Shaping an antibody Fv against excisionase

The surface of excisionase covered by this antibody Fv ran from the end of a helix, through an acidic loop, onto a short hydrophobic strand, with a second helix alongside. All structures and binding effects here were computed, and none was measured.

The target's sequence was: MNNTDVPIWEKYSLTLEEASKYFRIGEKKLRRLVEENPDADWFVMNGNRIQIKRKPFEKFFDTLNVI

The starting design was: VH: QVQLVQSGAEVKKPGASVKVSCKASGYTFTGYWLHWVRQAPGQGLEWMGRINPNDGKAKYAPRLQDRVTMTRDTSTSTVYMELSSLRSEDTAVYYCASLRNGEPYWGQGTTVTVSS VL: DVVMTQSPLSLPVTLGQPASISCKSSQSVVNIFGVSQLNWFQQRPGQSPRRLIYQASTRDPGVPDRFSGSGSGTDFTLKISRVEAEDVGVYYCLQQLRGLYLFGQGTRLEIK

Co-folded model of the target and the binder:
Amino acid sequence: MNNTDVPIWEKYSLTLEEASKYFRIGEKKLRRLVEENPDADWFVMNGNRIQIKRKPFEKFFDTLNVI
Amino acid sequence: QVQLVQSGAEVKKPGASVKVSCKASGYTFTGYWLHWVRQAPGQGLEWMGRINPNDGKAKYAPRLQDRVTMTRDTSTSTVYMELSSLRSEDTAVYYCASLRNGEPYWGQGTTVTVSS
Amino acid sequence: DVVMTQSPLSLPVTLGQPASISCKSSQSVVNIFGVSQLNWFQQRPGQSPRRLIYQASTRDPGVPDRFSGSGSGTDFTLKISRVEAEDVGVYYCLQQLRGLYLFGQGTRLEIK
């Protein structure tokens, strides 16, 4: 058994690129979502980088009617 | 447990500036964007602005934009709010707060009195 | 130039009875994703504000279930199903749109 990367669907937090692929939301739109929702529980800042918390964002995404 | 502890009361003269501090503890400083809210005696709440403590970028209420500055010091887990050109109308309790959904926290408030 | 209007401004209520507070925005507070960014706060006498509800209807942890929020778009309601003595205070709505925040003027709840 070799070292294996964690699949996106098993990661706790995602980069914007990974979240863009997983949720099918453009990176620019994800960045705008963060900027417009500073109190959201579904992201964290890692320095200047945004990381999306996969499970909380799935729950948030489930409440949406429009992307 | 997250705590937001603010600096003590201030008495200022009109035209001066005041700088209020808010120290965060309990592992949340870099994950929580912090807000400043004030309340004049007998009045409602007024949102002043918020700061991202990771990069120090702030967004201010348009009414106060020309007089308010928010900064942070990551080494001490502290954010600051400075209000310049003080007027008697700026007499208020000033609160720092995290409004993160599901995890709100408030500072104890700092009374700033601008004597006429 | 969004305006938040609360009604009533003063709300005397008999202990044990329901209470209802309205908050209206001059423009929709629904973001591009259909989520109403409307919060409700309680401030008891002499205390810091406390959030009760976020995103129109979600209670923060530790908030009793007698508090409920409803509404969308421009019209929002906070309900207290059975008012208790500790509910005395001022209630504020707070909207968030594009990273800017605006409080309503407040509703003072008193036991009559």

Numbering runs sequentially along each chain. Binder residues carry VH or VL, and unlabelled residues are the target's.

The first trial paired VL I32R with VL F33L. The isoleucine had grazed Arg32 and Val66, while the phenylalanine lay against Leu33, Leu64 and Ile67. The pair was predicted to be harmless but no help, so the starting design remained the running best. The leucine kept those hydrophobic partners and added Phe60. The arginine formed a salt bridge with Glu36 but approached Arg32, so attraction and repulsion may have cancelled.

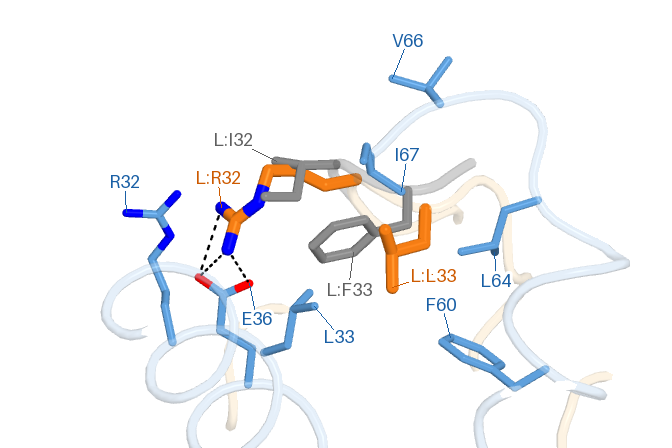
VL I32R and F33L are shown near Arg32, Leu33, Glu36 and Leu64, with old side chains gray, new ones orange and target residues blue. Each close-up shows one of several predicted models, with close polar atoms joined by dashes; the text counts only contacts that most of the models share.

Trial 2 combined VH L99N, VH R100Y and VL F33S. The leucine had brushed Asp39, the arginine had hydrogen-bonded to the Phe43 backbone, and the phenylalanine had covered Leu33 and Leu64. Predicted affinity decreased. No reliable placement emerged, though losing both a hydrogen bond and hydrophobic cover was a plausible cause.

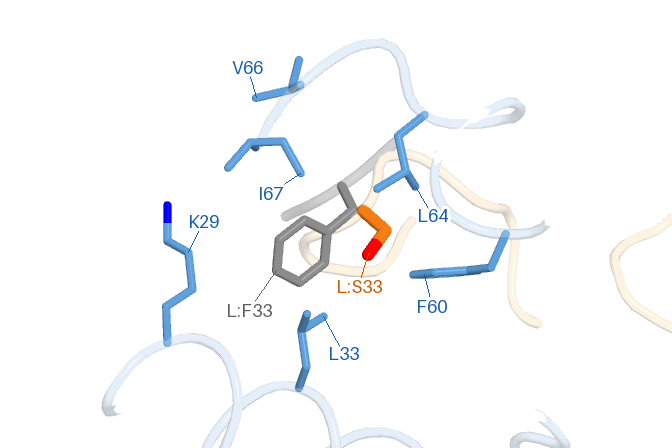
VL F33S is overlaid on the earlier pose near Leu33, Phe60 and Leu64.

Trial 3 made VH N54D, where asparagine had rested on Met45, and VL F33Q, at the same hydrophobic patch. This variant scored above the starting design and became the running best. The aspartate extended its contact to Gly47 and Asn48. The glutamine still touched Leu33 and Leu64 and hydrogen-bonded to Asn37. New bonds to the target's backbone, including one from VH Gly31 to Met45, perhaps outweighed the lost bond from VH His35 to Asp39.

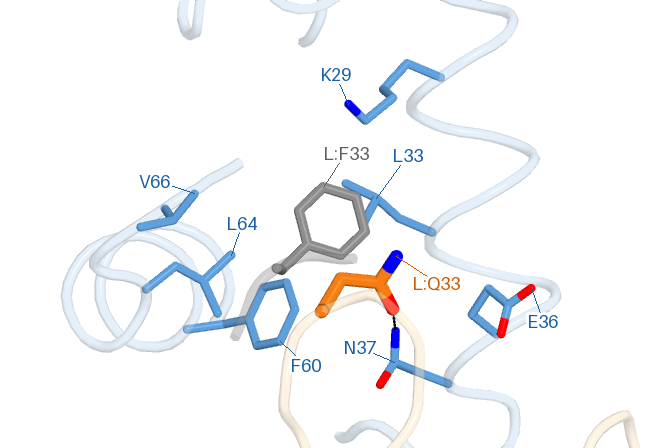
VL F33Q is shown beside Leu33, Asn37 and Leu64.

Trial 4 tried VH G31R and VH N101G, replacing residues that bonded backbone to backbone with Met45 and Asp39, respectively. Predicted affinity fell steeply, and the complex had no dependable arrangement. Exchanging glycines in and out alters loop flexibility, which may have disturbed those bonds.

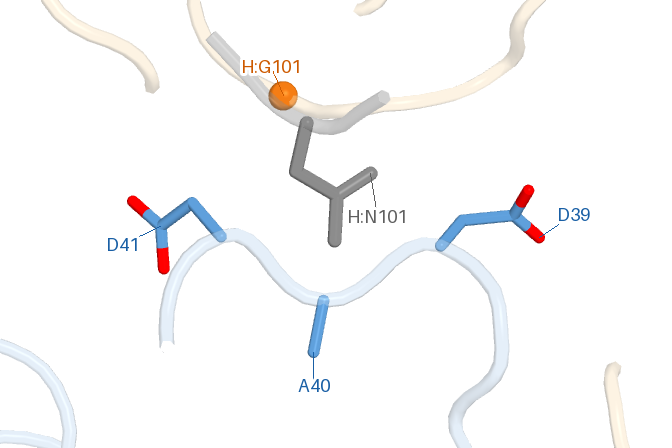
VH N101G is shown beside Asp39, Ala40 and Asp41.

In trial 5, VH D54A shortened the side chain against Met45, Gly47 and Asn48, and VH L99N changed the leucine grazing Asp39. The variant scored far below the running best, with its position unresolved. VH L99N had now appeared in two setbacks, hinting that the leucine supported its loop, but it was never tested alone.

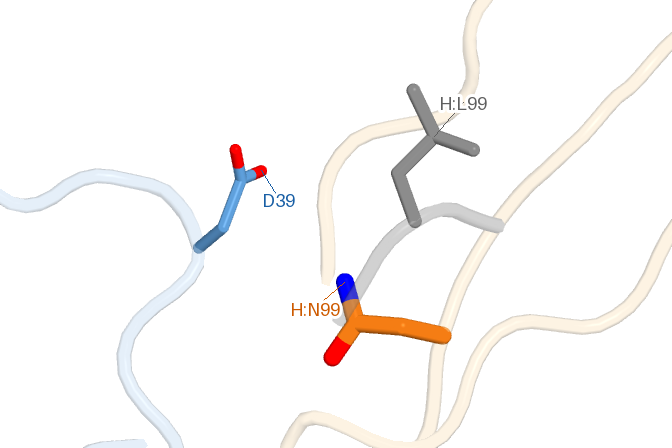
VH L99N is overlaid on the earlier pose near Asp39.

Trial 6 brought VH T30I, VH N101D and VL N31E. The threonine had skimmed Met45, the VH asparagine had bonded to Asp39, and the VL asparagine to the Glu36 backbone and Asn37. The set was predicted to be very harmful. Its geometry was uncertain, but new carboxylates facing an acidic surface would probably be repelled.

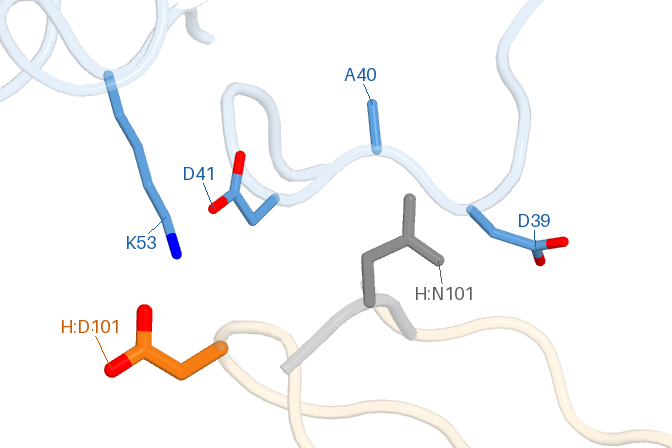
VH N101D is overlaid on the earlier pose near Asp39, Asp41 and Lys53.

Trial 7 introduced VH G31I at the Met45 contact, VH R100N where arginine now bonded to the Ala40 and Phe43 backbones, and VL Q96I where glutamine lay on Pro38. These were expected to hurt badly. No clear docking resulted, and asparagine was perhaps too short to replace the arginine.

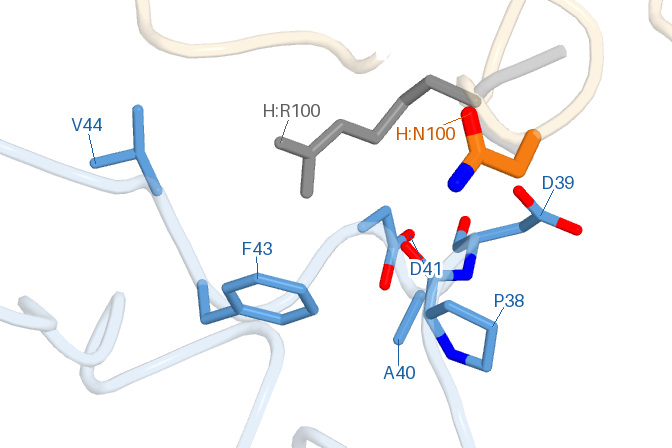
VH R100N is overlaid on the earlier pose near Ala40 and Phe43.

Trial 8 used VH G31D and VH D54T, both at Met45 contacts, with VH R100A at the Ala40 and Phe43 bonds. Predicted affinity dropped sharply, leaving no trustworthy pose. Alanine's side chain cannot hydrogen-bond, although any of the mutations could have contributed.

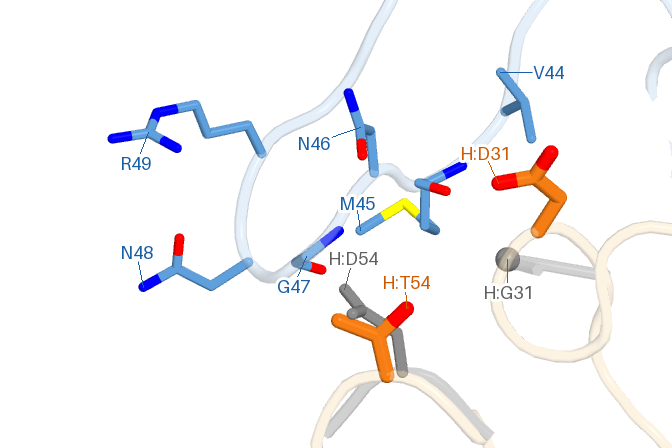
VH G31D and D54T are overlaid on the earlier pose near Met45, Gly47 and Asn48.

Trial 9 coupled VH G31S, again opposite Met45, with VL Y101L, whose tyrosine had packed against and hydrogen-bonded to Asp39. The pair was predicted to diminish binding greatly. The Fv could not be placed with confidence, and the missing tyrosine hydroxyl was one possible reason.

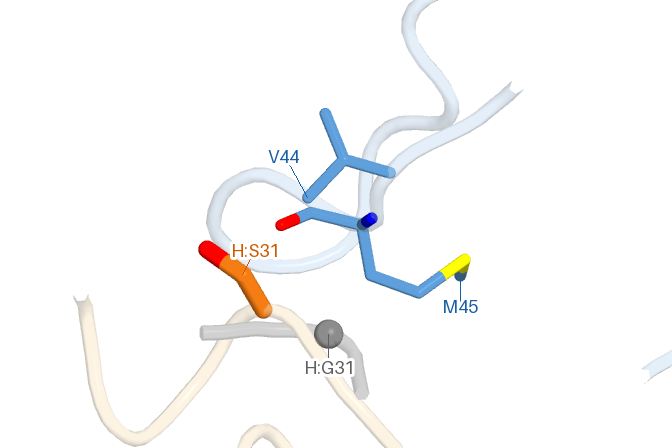
VH G31S is overlaid on the earlier pose near Val44 and Met45.

Trial 10 made VL N31K and VL I32Y. The asparagine had bonded to Glu36 and Asn37, and the isoleucine had leaned on Glu36. The result scored well below the running best and gave no firm geometry. Positive charge might suit this region, but the larger side chains may not have fitted.

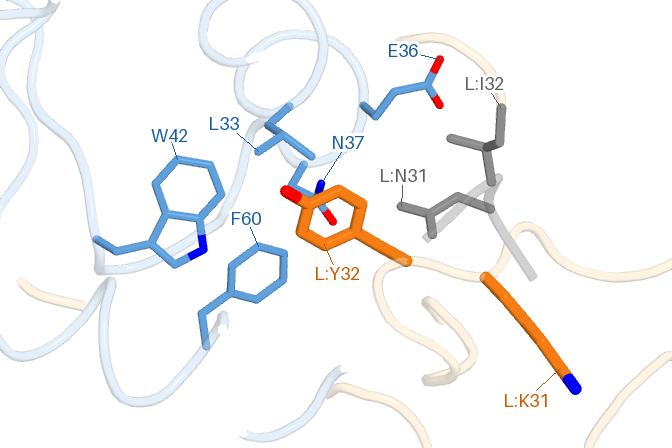
VL N31K and I32Y are overlaid on the earlier pose near Leu33, Glu36 and Asn37.

Trial 11 joined VH N52S, at a faint Met45 contact, with VH R100M and VH N101I, whose predecessors bonded to Ala40, Phe43 and Asp39. A large decrease in affinity was predicted. The pose was indeterminate, but hydrophobic side chains seemed poor partners for exposed backbone polar groups.

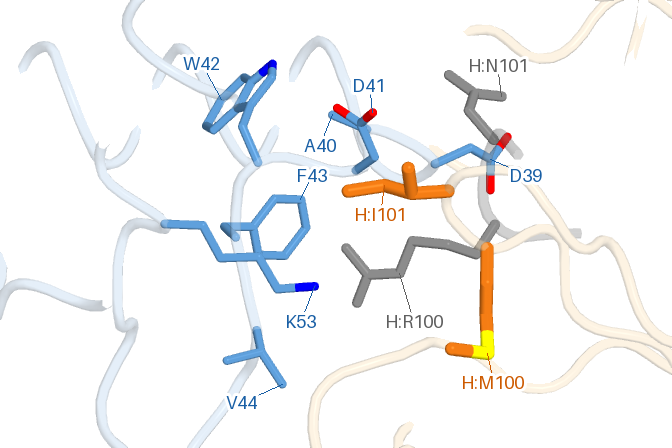
VH R100M and N101I are overlaid on the earlier pose near Asp39, Ala40 and Phe43.

Trial 12 revisited those backbone contacts with VH R100L and VH N101K, adding VH Y32F, where tyrosine had no lasting partner. This was expected to hurt severely, and the docking was unsettled. Lysine near the acidic loop apparently could not compensate for the bonds removed.

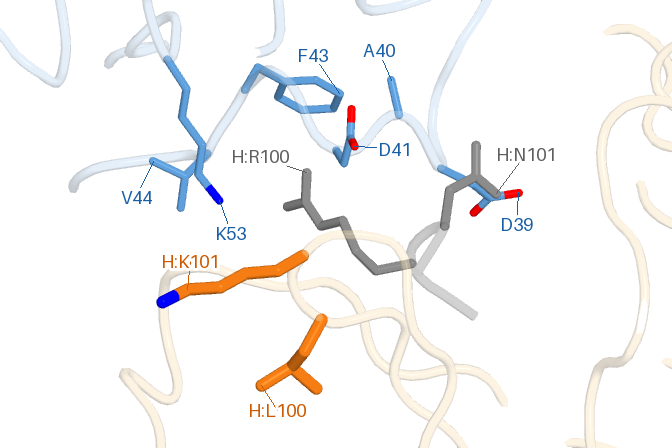
VH R100L and N101K are overlaid on the earlier pose near Asp39, Asp41 and Phe43.

Trial 13 combined VH N52H, at the fringe of Met45, with VL Y101P, at the Asp39 hydrogen bond. The predicted harm was large, and no credible pose emerged. Proline lacks the hydroxyl and restricts the backbone, and either might have mattered.

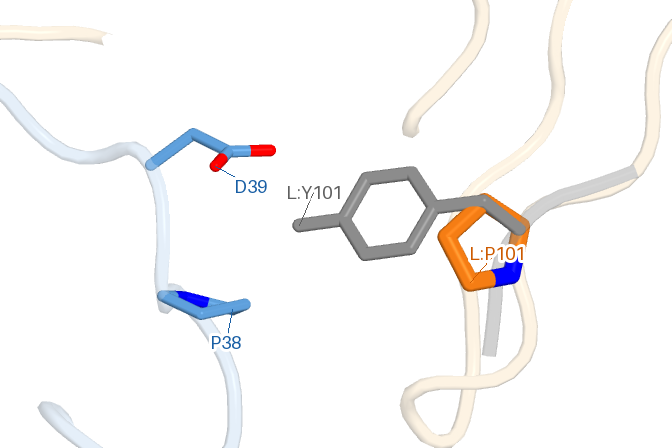
VL Y101P is overlaid on the earlier pose near Pro38 and Asp39.

Trial 14 made VH W33F, VL Q33Y and VL G34T. The tryptophan by then only grazed Pro38, the glutamine touched Leu33, Leu64 and Asn37, and the glycine had no steady partner. Predicted affinity increased, giving a new running best. The phenylalanine settled onto Pro38, Phe43 and Met45, while the tyrosine made only light contacts and the threonine no steady ones. VH His35 regained Asp39 and VH Arg50 bonded to the Glu35 backbone, although the bonds from VH Gly31 to Met45 and VH Arg100 to Ala40 disappeared. The smaller ring may have let the Fv reseat.

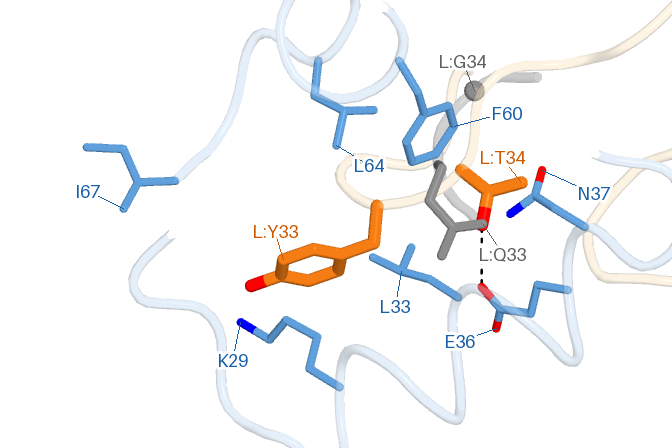
VL Q33Y and G34T are shown near Leu33, Glu36 and Leu64.

Trial 15 tried VH D54S, where aspartate now touched Gly47, and VL Q96N, where glutamine bonded to the Glu36 backbone. The pair was predicted to boost binding and was carried forward. The serine packed on Met45, displacing no hydrogen bond of the aspartate's, and the shorter amide kept its Glu36 bond. VH Phe33 left Met45, but VL Tyr33 gained Asn37 and Phe60, and VL Thr34 bonded to the Thr63 backbone, suggesting a closer VL fit.

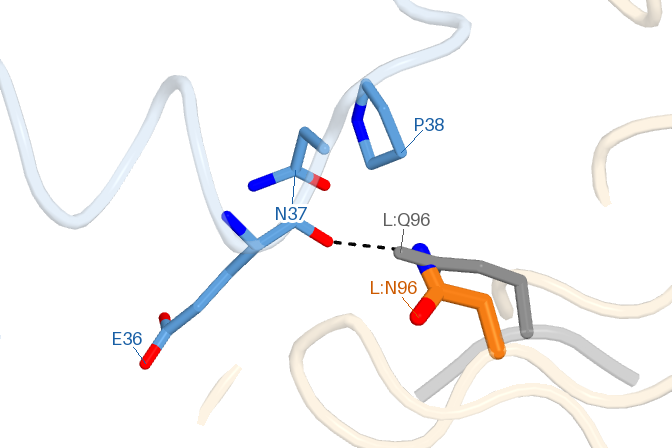
VL Q96N is shown beside Glu36, Asn37 and Pro38.

Trial 16 made VH R100K and VL R98N. The VH arginine had bonded to the Phe43 backbone near Lys53, and the VL arginine had formed a salt bridge with Glu36 near Arg32. The variant scored far below the running best. The lysine merely brushed Asp39, Ala40 and Asp41, and the asparagine touched Glu36 without a salt bridge. Positive charge alone seemed unable to replace arginine's hydrogen bonding.

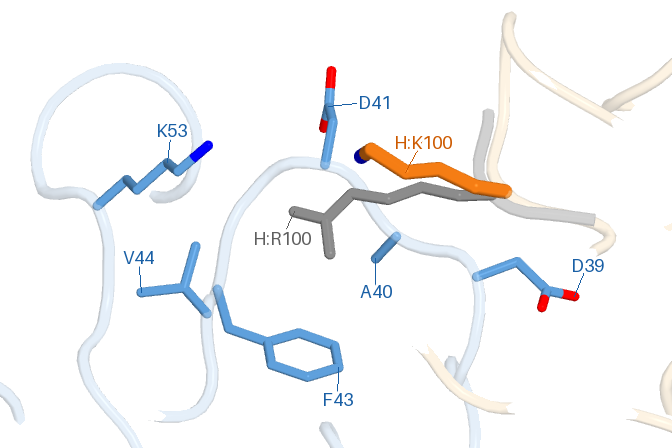
VH R100K is shown near Asp39, Asp41, Phe43 and Lys53.

Trial 17 combined VH G31R, VH N101H and VL R98G. The glycine now barely reached Met45, the asparagine held the Asp39 backbone, and the arginine paired with Glu36. The set was predicted to be helpful and became the running best. The histidine kept the backbone bond and packed on Asp39 and Ala40. The new arginine found no steady partner, and the new glycine only skimmed Glu36. Added packing and relief from Arg32's charge may have outweighed the lost salt bridge and the lost VL bonds to Asn37 and Thr63. This also cast suspicion on VH R100K in the previous trial.

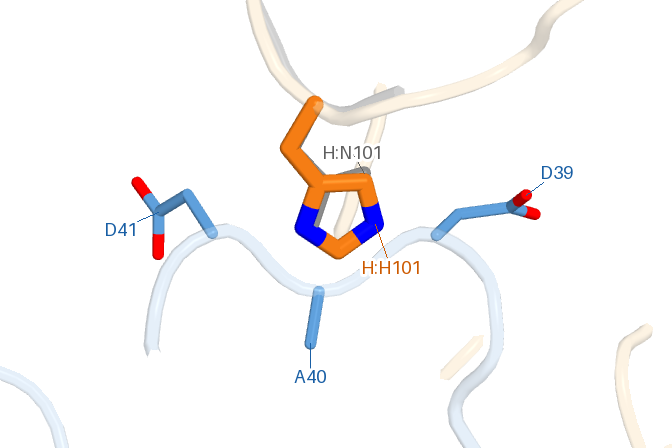
VH N101H is shown beside Asp39, Ala40 and Asp41.

That design was the best overall, with predicted affinity far above the start, though confidence in its interface was only moderate. It carried VH G31R, W33F, N54S and N101H, and VL F33Y, G34T, Q96N and R98G.

Its sequence was: VH: QVQLVQSGAEVKKPGASVKVSCKASGYTFTRYFLHWVRQAPGQGLEWMGRINPSDGKAKYAPRLQDRVTMTRDTSTSTVYMELSSLRSEDTAVYYCASLRHGEPYWGQGTTVTVSS VL: DVVMTQSPLSLPVTLGQPASISCKSSQSVVNIYTVSQLNWFQQRPGQSPRRLIYQASTRDPGVPDRFSGSGSGTDFTLKISRVEAEDVGVYYCLQNLGGLYLFGQGTRLEIK

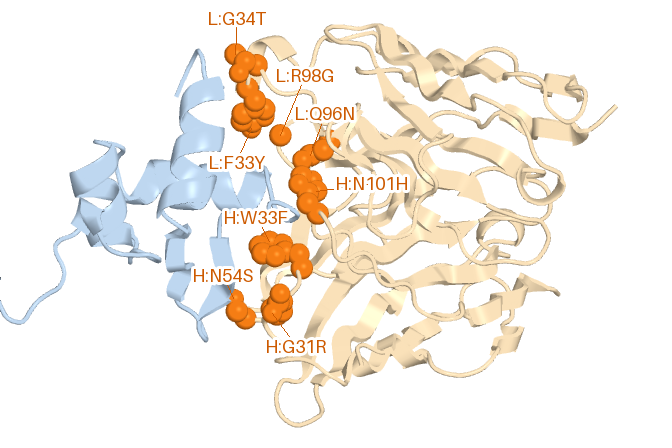
The final complex is shown with the target pale blue, the binder pale orange and side chains differing from the start as orange spheres.

The predictions favored hydrogen bonding along the target's Glu35 to Asp39 stretch. VH Arg50 met the Glu35 backbone, VL Asn96 and VL Gly99 met the Glu36 backbone, and VL Gln37 met Asn37. VH His35, VL Tyr101 and the backbone of VH His101 converged on Asp39. On either side, the predictions favored aromatic rings, with VH Phe33 on Pro38 and Phe43 and VL Tyr33 on Leu64, and they favored VH Arg100 reaching the Phe43 backbone.

They disfavored every variant that replaced VH Arg100, VL Tyr101, VL Asn31 or VH Leu99, as well as the one that added carboxylates against Glu36 and Asp39. Because mutations always came in groups, these remained inferences, but the predictions pointed to keeping the hydrogen-bond donors around the acidic loop and adjusting the packing beside it.